Reading a nanobody interface on a HigB domain protein

The nanobody studied here covers a largely helical surface near the N terminus of a bacterial HigB domain-containing protein, from a toxin-antitoxin system. A short strand leads into helices where hydrophobic side chains lie among lysines and arginines. The structures and binding effects described below may be plausible, but all are computed and none is measured.

Target sequence: MHIIARKTLIEFAEKYPDAKAPLKRWWTVCRKNNFGSFAELKRTFGSADIVLNCLIFNIGEGKYRLVARVNFTAYRLWIKYILPHKAYEKLNLREDEKCQ

Starting nanobody: QVQLQESGGGLVQAGGSLRLSCAASGSISSIDDMGWYRQAPGKQRELVAVINPEEINYADSVKGRFTISRDNAKNTVYLQMDSLRPEDTAVYYCNAADYEYTFKSYWGQGTQVTVSS

The two are predicted to dock like this:
Amino acid sequence: MHIIARKTLIEFAEKYPDAKAPLKRWWTVCRKNNFGSFAELKRTFGSADIVLNCLIFNIGEGKYRLVARVNFTAYRLWIKYILPHKAYEKLNLREDEKCQ
Amino acid sequence: QVQLQESGGGLVQAGGSLRLSCAASGSISSIDDMGWYRQAPGKQRELVAVINPEEINYADSVKGRFTISRDNAKNTVYLQMDSLRPEDTAVYYCNAADYEYTFKSYWGQGTQVTVSS
Repeated sequence: MHIIARKTLIEFAEKYPDAKAPLKRWWTVCRKNNFGSFAELKRTFGSADIVLNCLIFNIGEGKYRLVARVNFTAYRLWIKYILPHKAYEKLNLREDEKCQ
Repeated sequence: QVQLQESGGGLVQAGGSLRLSCAASGSISSIDDMGWYRQAPGKQRELVAVINPEEINYADSVKGRFTISRDNAKNTVYLQMDSLRPEDTAVYYCNAADYEYTFKSYWGQGTQVTVSS
């Protein structure tokens, strides 16, 4: 998968050091695989969810969430948010234009 | 680890041009992302431009005036700065990011750009 806005990965890991190893694993898996559908992706990321065009990944045993807009035809992930779980609960992705 | 050396800063009149260079050395085989940030006195450091194999991004304030480019054979990134304004006055920092091994950013020492009216 092509990963866009990826600067947020290192920035978040610097602010939340316990997110570093999980985010690096997420990066490695996404970079070496091309997922053509949510069903294909979910076989690798069993706890992932989808809301409109946004994938939601559990990071660090559910402590963090990574939200990325997906284009399965282009094999592209565009990182929109990386948040602590409590901050993620305040989002409404169904009303978020970034996920439309 | 990774060493970044900036050059090309200086004093220039408004409307003028400068070209910044940043050479990367050390353990650089895993560096995909290179770019430029800037910090004006009393302000937060902000992204200016980033280049990697998948994208080139600019801050809105520099679009159409600045051009980032990279020579992979020399492991060097360039920032061509045209139509310079007093608001572009800042210390410009080279940045490189390693997502494969260290999962870290690396920073240069910075080079001063001063744009006089």

Numbering runs sequentially along each chain, without an antibody scheme. Every change is made in the nanobody, on the best design so far, called the template.

1. What do A97K and T102D do in CDR3? Predicted affinity falls sharply. In the template, A97 grazes target I10, and the backbone of T102 hydrogen-bonds to target K20. The mutant has no reliable pose, so its contacts are unknown. A lysine may sit poorly beside hydrophobic I10, though either change could be responsible.

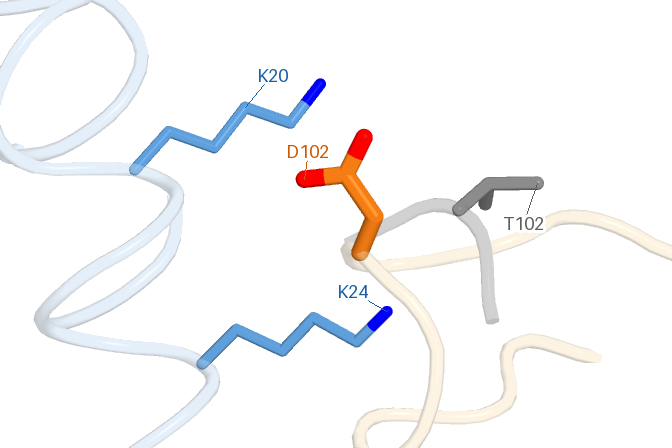
T102D is shown with target K20 and K24, with the old side chain gray, the new one orange and target residues blue. In every panel, a dashed line is a polar contact in that particular model; the text follows the consensus of the predictions, so the two can differ.

2. How does the template respond to Y99I and E100A in CDR3? The modelled interaction gets much weaker, and no dependable pose emerges. Y99 lies against target R6, L9, I10 and W27 and hydrogen-bonds to the backbone of R6 and K7. E100 touches and hydrogen-bonds to target W27. The smaller replacements probably cover this patch less well.

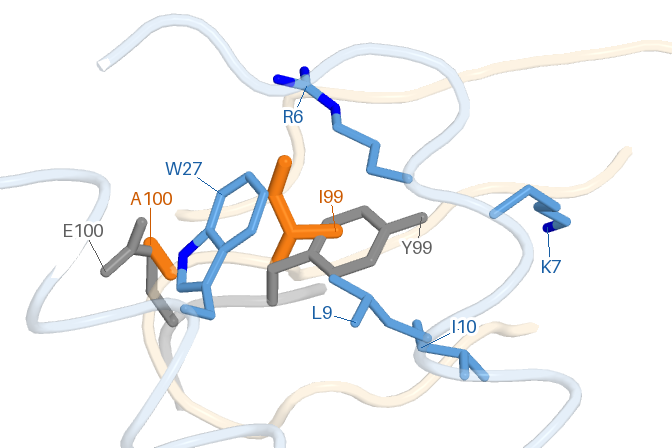
Y99I and E100A are laid onto the template's pose beside target R6, K7, L9, I10 and W27.

3. What follows from E55K in CDR2 with S105M in CDR3? This mutant is far inferior by the score and cannot be placed with confidence. E55 rests on target I4 and hydrogen-bonds to the backbone of A5, while S105 only brushes target I10 and E14. Reversing a negative charge may be costly against such a basic surface.

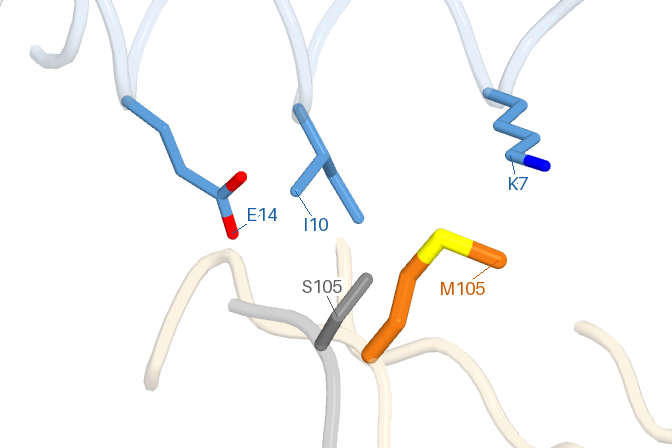
S105M is shown with target K7, I10 and E14.

4. How do the CDR2 changes N52L and P53V fare? Predicted affinity drops steeply, leaving the pose uncertain. N52 sits against target R6, which P53 scarcely reaches. Leucine puts a nonpolar group beside that arginine, and replacing proline may loosen the loop.

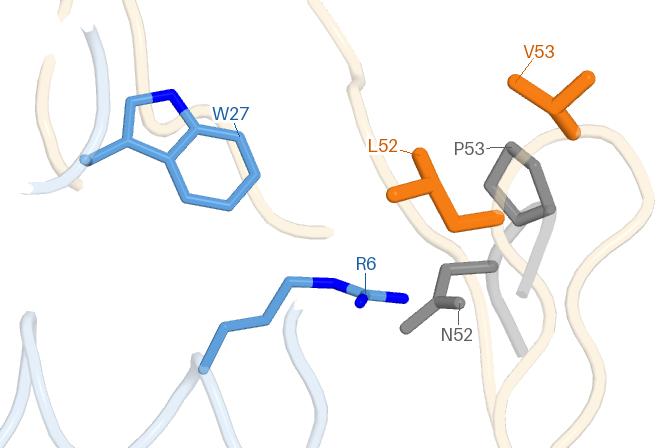
N52L and P53V are shown with target R6 and W27.

5. What happens with D32E and D33S in CDR1? The modelled interaction weakens greatly, with no trustworthy pose. D32 makes only glancing contact with target R6, whereas D33 forms a salt bridge to it. Serine offers neither charge nor much contact surface, but the pair cannot show whether either matters.

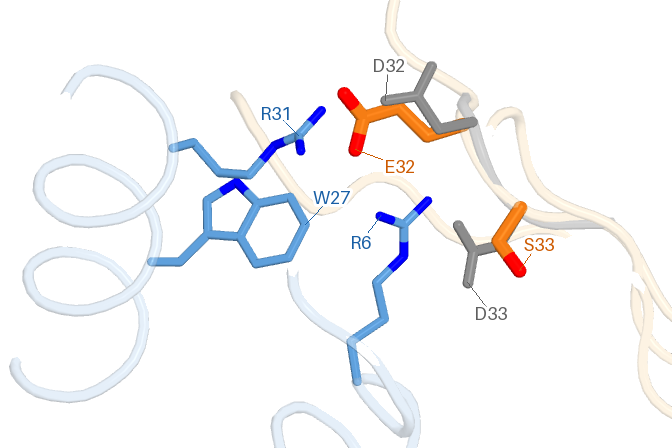
D33S and D32E are laid onto the template's pose near target R6, W27 and R31.

6. Where do the CDR3 changes E100D and S105V lead? They give a large fall in predicted affinity and no settled pose. Aspartate keeps the charge of E100 but may not reach target W27. Valine replaces a small polar residue at the rim, near target I10 and E14, with a branched hydrophobic one.

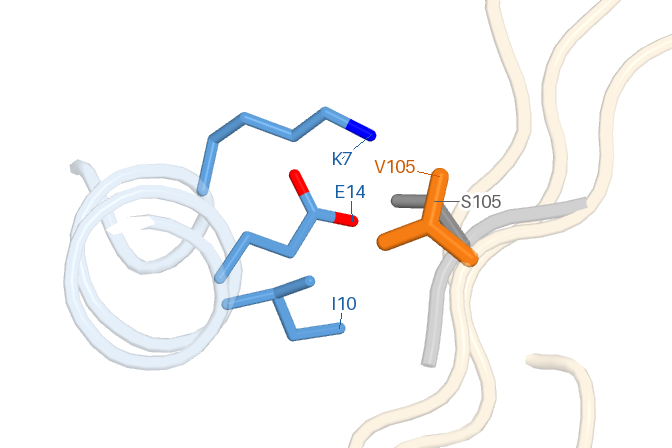
S105V is laid onto the template's pose beside target K7, I10 and E14.

7. What is the effect of N95Y and F103A in CDR3? The mutant is inferior by the score. In the template, N95 has no consistent target contact, while F103 nestles among target L9, I10, A13, K20, L23 and K24. The mutant docks differently: Y95 meets target A74, and the backbone of A103 hydrogen-bonds to target N71. This suggests that the phenyl ring helps hold the original pose.

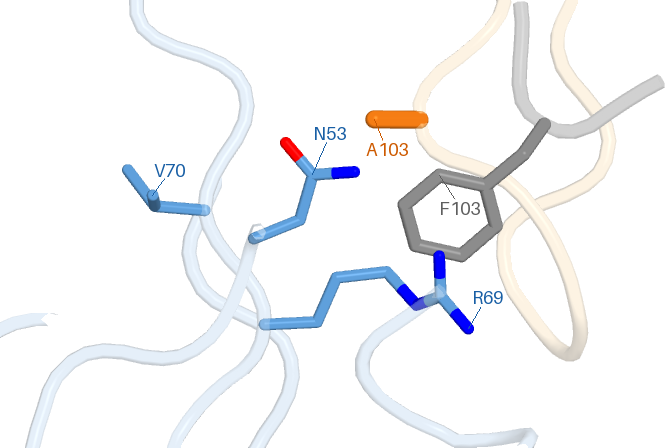
F103A is shown near target N53, R69 and V70, with the old binder laid onto the new pose.

8. What comes of I31D in CDR1 and A97M in CDR3? Predicted affinity rises, and this mutant becomes the template. I31 had no stable contact, but D31 hydrogen-bonds through its backbone to target R6. Where A97 grazed target I10, M97 packs against both K7 and I10. An acid near basic residues and a flexible nonpolar chain on the helix are both plausible contributors. Elsewhere, F103 gains contact with target W27, and the backbone of S105 bonds to target E14. Y99 loses contact with target L9, and E100 its hydrogen bond to target W27, so that bond seems dispensable.

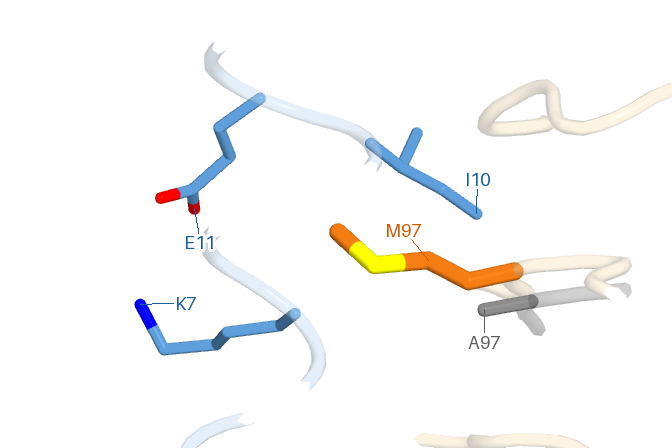
A97M is shown with target K7, I10 and E11.

9. How does this template take Y99D and F103G? The modelled interaction becomes far weaker, and no clear pose remains. Both rings lie on target I10 and W27, with F103 also reaching L9, A13 and L23. Neither a charged aspartate nor a glycine is likely to replace that hydrophobic packing.

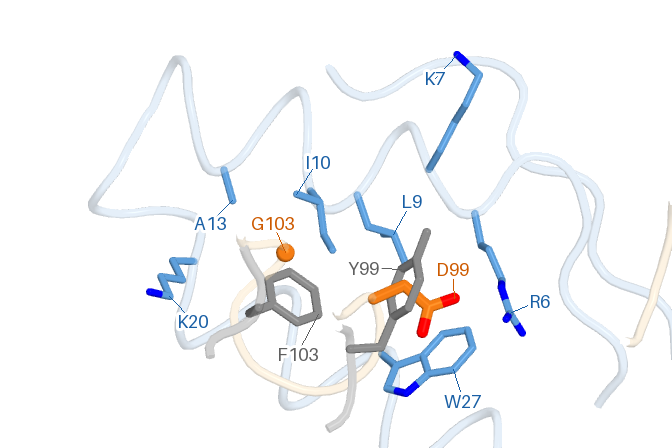
Y99D and F103G are laid onto the template's pose among target R6, K7, L9, I10, A13, K20 and W27.

10. What about N52Y with F103N? By the score this mutant is much inferior, and its placement is unreliable. Tyrosine may crowd the spot where N52 meets target R6. Asparagine puts a small polar amide where F103 fills a mostly nonpolar hollow between the target's helices.

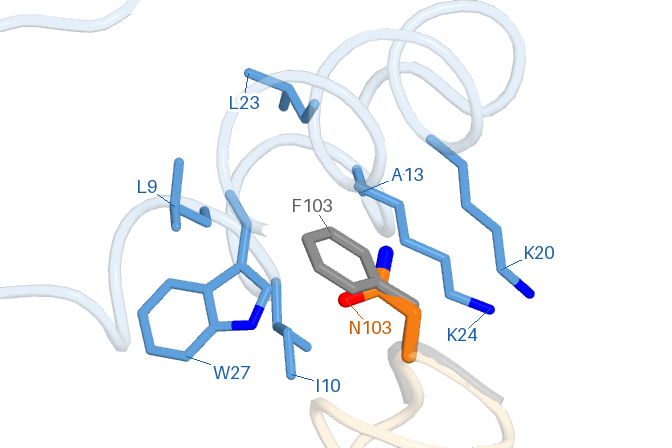
F103N is laid onto the template's pose among target L9, I10, A13, K20, L23, K24 and W27.

11. What results from D33P and Y99Q? Predicted affinity falls a long way, without a credible pose. D33 touches target R6 and pairs with its charge, and proline could both lose that contact and distort CDR1. Glutamine can hydrogen-bond, but lacks the flat face that Y99 presents to target R6, I10 and W27.

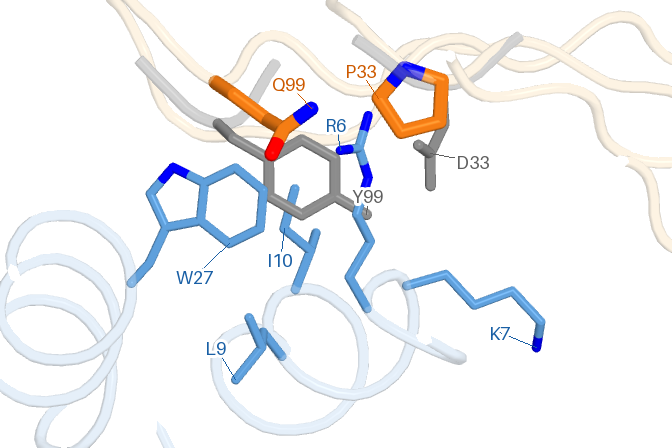
Y99Q and D33P are laid onto the template's pose beside target R6, K7, L9, I10 and W27.

12. How do E54F in CDR2 and D98S in CDR3 compare with the template? The modelled interaction gets weaker. F54 still touches target H2, but lacks the hydrogen bond to H2 and the salt bridge to target R31 that E54 makes. S98, like D98, hardly meets target I10. E55 loses its bond to the backbone of target A5, while E100 picks up a salt bridge to target R31. That apparently does not offset the loss of two acids facing a basic surface.

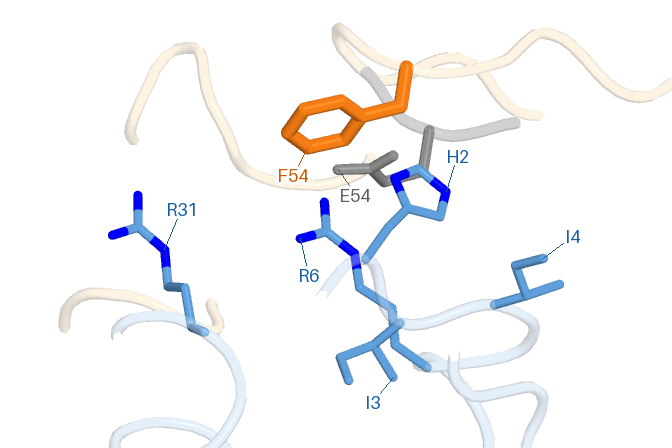
E54F is shown with target H2, I3, I4, R6 and R31.

13. What do D32Y and Y99R bring? A large loss of predicted affinity follows, and the pose is unresolved. D32 lies just within reach of target R6, and Y99 lies directly against it. Removing an acid and adding an arginine there could create repulsion, besides giving up the ring's packing.

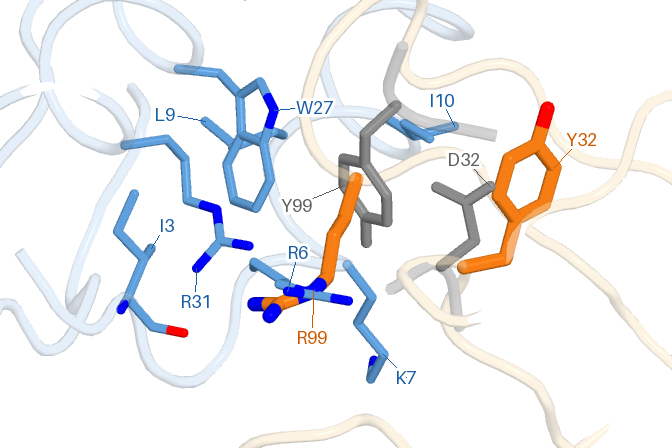
Y99R and D32Y are laid onto the template's pose near target R6, K7, I10, W27 and R31.

14. What happens with E54D and Y99F? The mutant is superior by the score and takes over as the template. D54 keeps the contacts of E54 with target H2 and R31, and adds a hydrogen bond to the backbone of target I3 and a salt bridge to R6. F99 gives up the tyrosine's hydrogen bonds but packs against target R6, L9, I10 and W27, which suggests that the ring matters more than the hydroxyl. The backbone bond from S105 to target E14 disappears. The two changes cannot be credited separately.

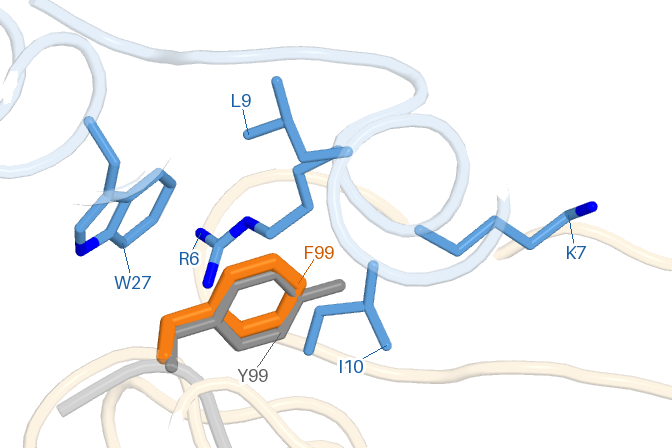
Y99F is shown with target R6, K7, L9, I10 and W27.

15. How do F103V and S105W play out? The modelled interaction is much weaker, with no convincing pose. Valine is hydrophobic but probably too short to span the hollow that F103 fills, from target L9 to W27. Tryptophan may also be too bulky where S105 skims target I10 and E14.

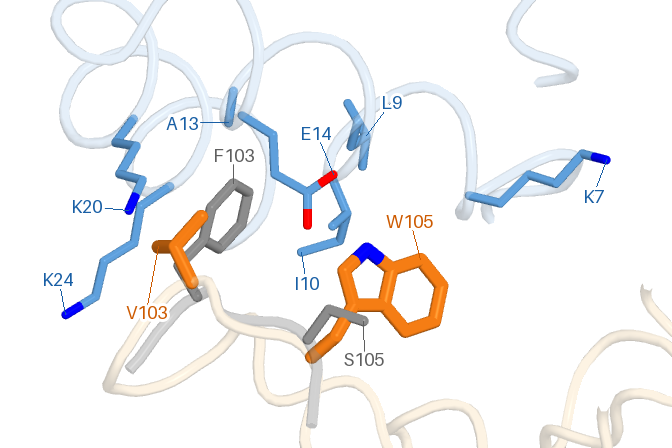
F103V and S105W are shown with target K7, L9, I10, A13, E14, K20 and K24.

16. What is the outcome of D33Q and D98E? Predicted affinity rises, and both changes are kept. Q33 still lies against target R6 but lacks the salt bridge of D33, which is therefore not essential in this template. E98 touches target I10 as lightly as D98 did, and F99 loses contact with target L9. These contacts do not explain the gain.

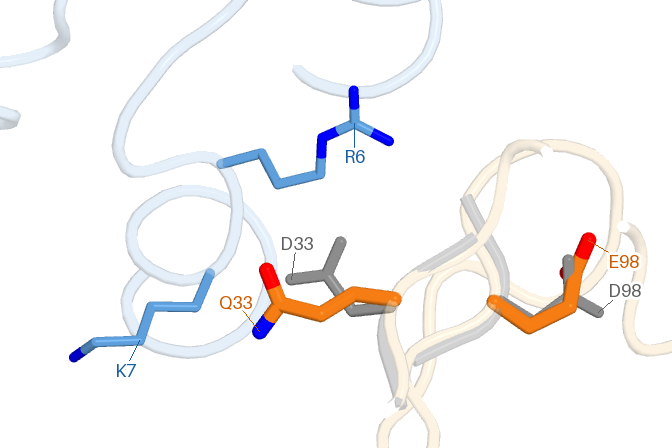
D33Q and D98E are shown with target R6 and K7.

This last mutant is the best overall, far superior to the start by the score, and its modelled interface is confident. It carries I31D, D33Q, E54D, M97 in place of alanine, D98E and Y99F.

Final nanobody: QVQLQESGGGLVQAGGSLRLSCAASGSISSDDQMGWYRQAPGKQRELVAVINPDEINYADSVKGRFTISRDNAKNTVYLQMDSLRPEDTAVYYCNAMEFEYTFKSYWGQGTQVTVSS

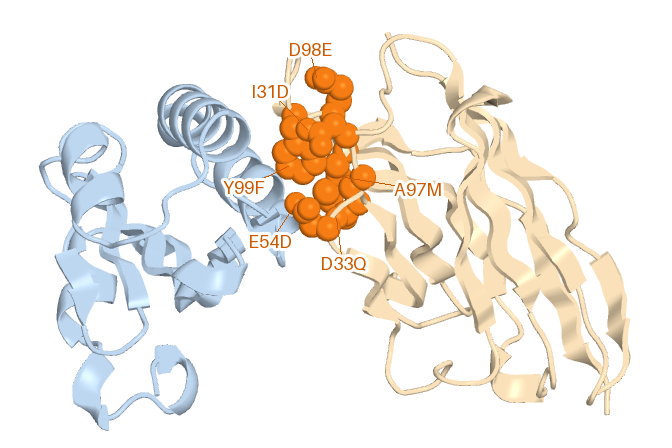
The final complex is shown with the target pale blue, the binder pale orange and the side chains that differ from the start as orange spheres.

The predictions favor a hydrophobic CDR3 core bordered by acidic and polar residues. In the nanobody, F99 and F103 cover target I10 and W27, F103 also fills the hollow by target L9, A13 and L23, and M97 lies along target K7 and I10. The backbone of nanobody residues 100 to 102 bonds to target K20 and K24. At the border, nanobody D54 pairs with target R6 and R31, and D31 with target R31. Nanobody Q33 and N52 rest on target R6, while E55 holds target I4 and A5.

The predictions disfavor nonaromatic residues at nanobody positions 99 and 103, new positive charges facing this basic surface, a ring in place of the acid at 54, and larger hydrophobic residues at 52 or 105. Because every change was tested with a partner, these preferences are inferences, best supported at 99 and 103.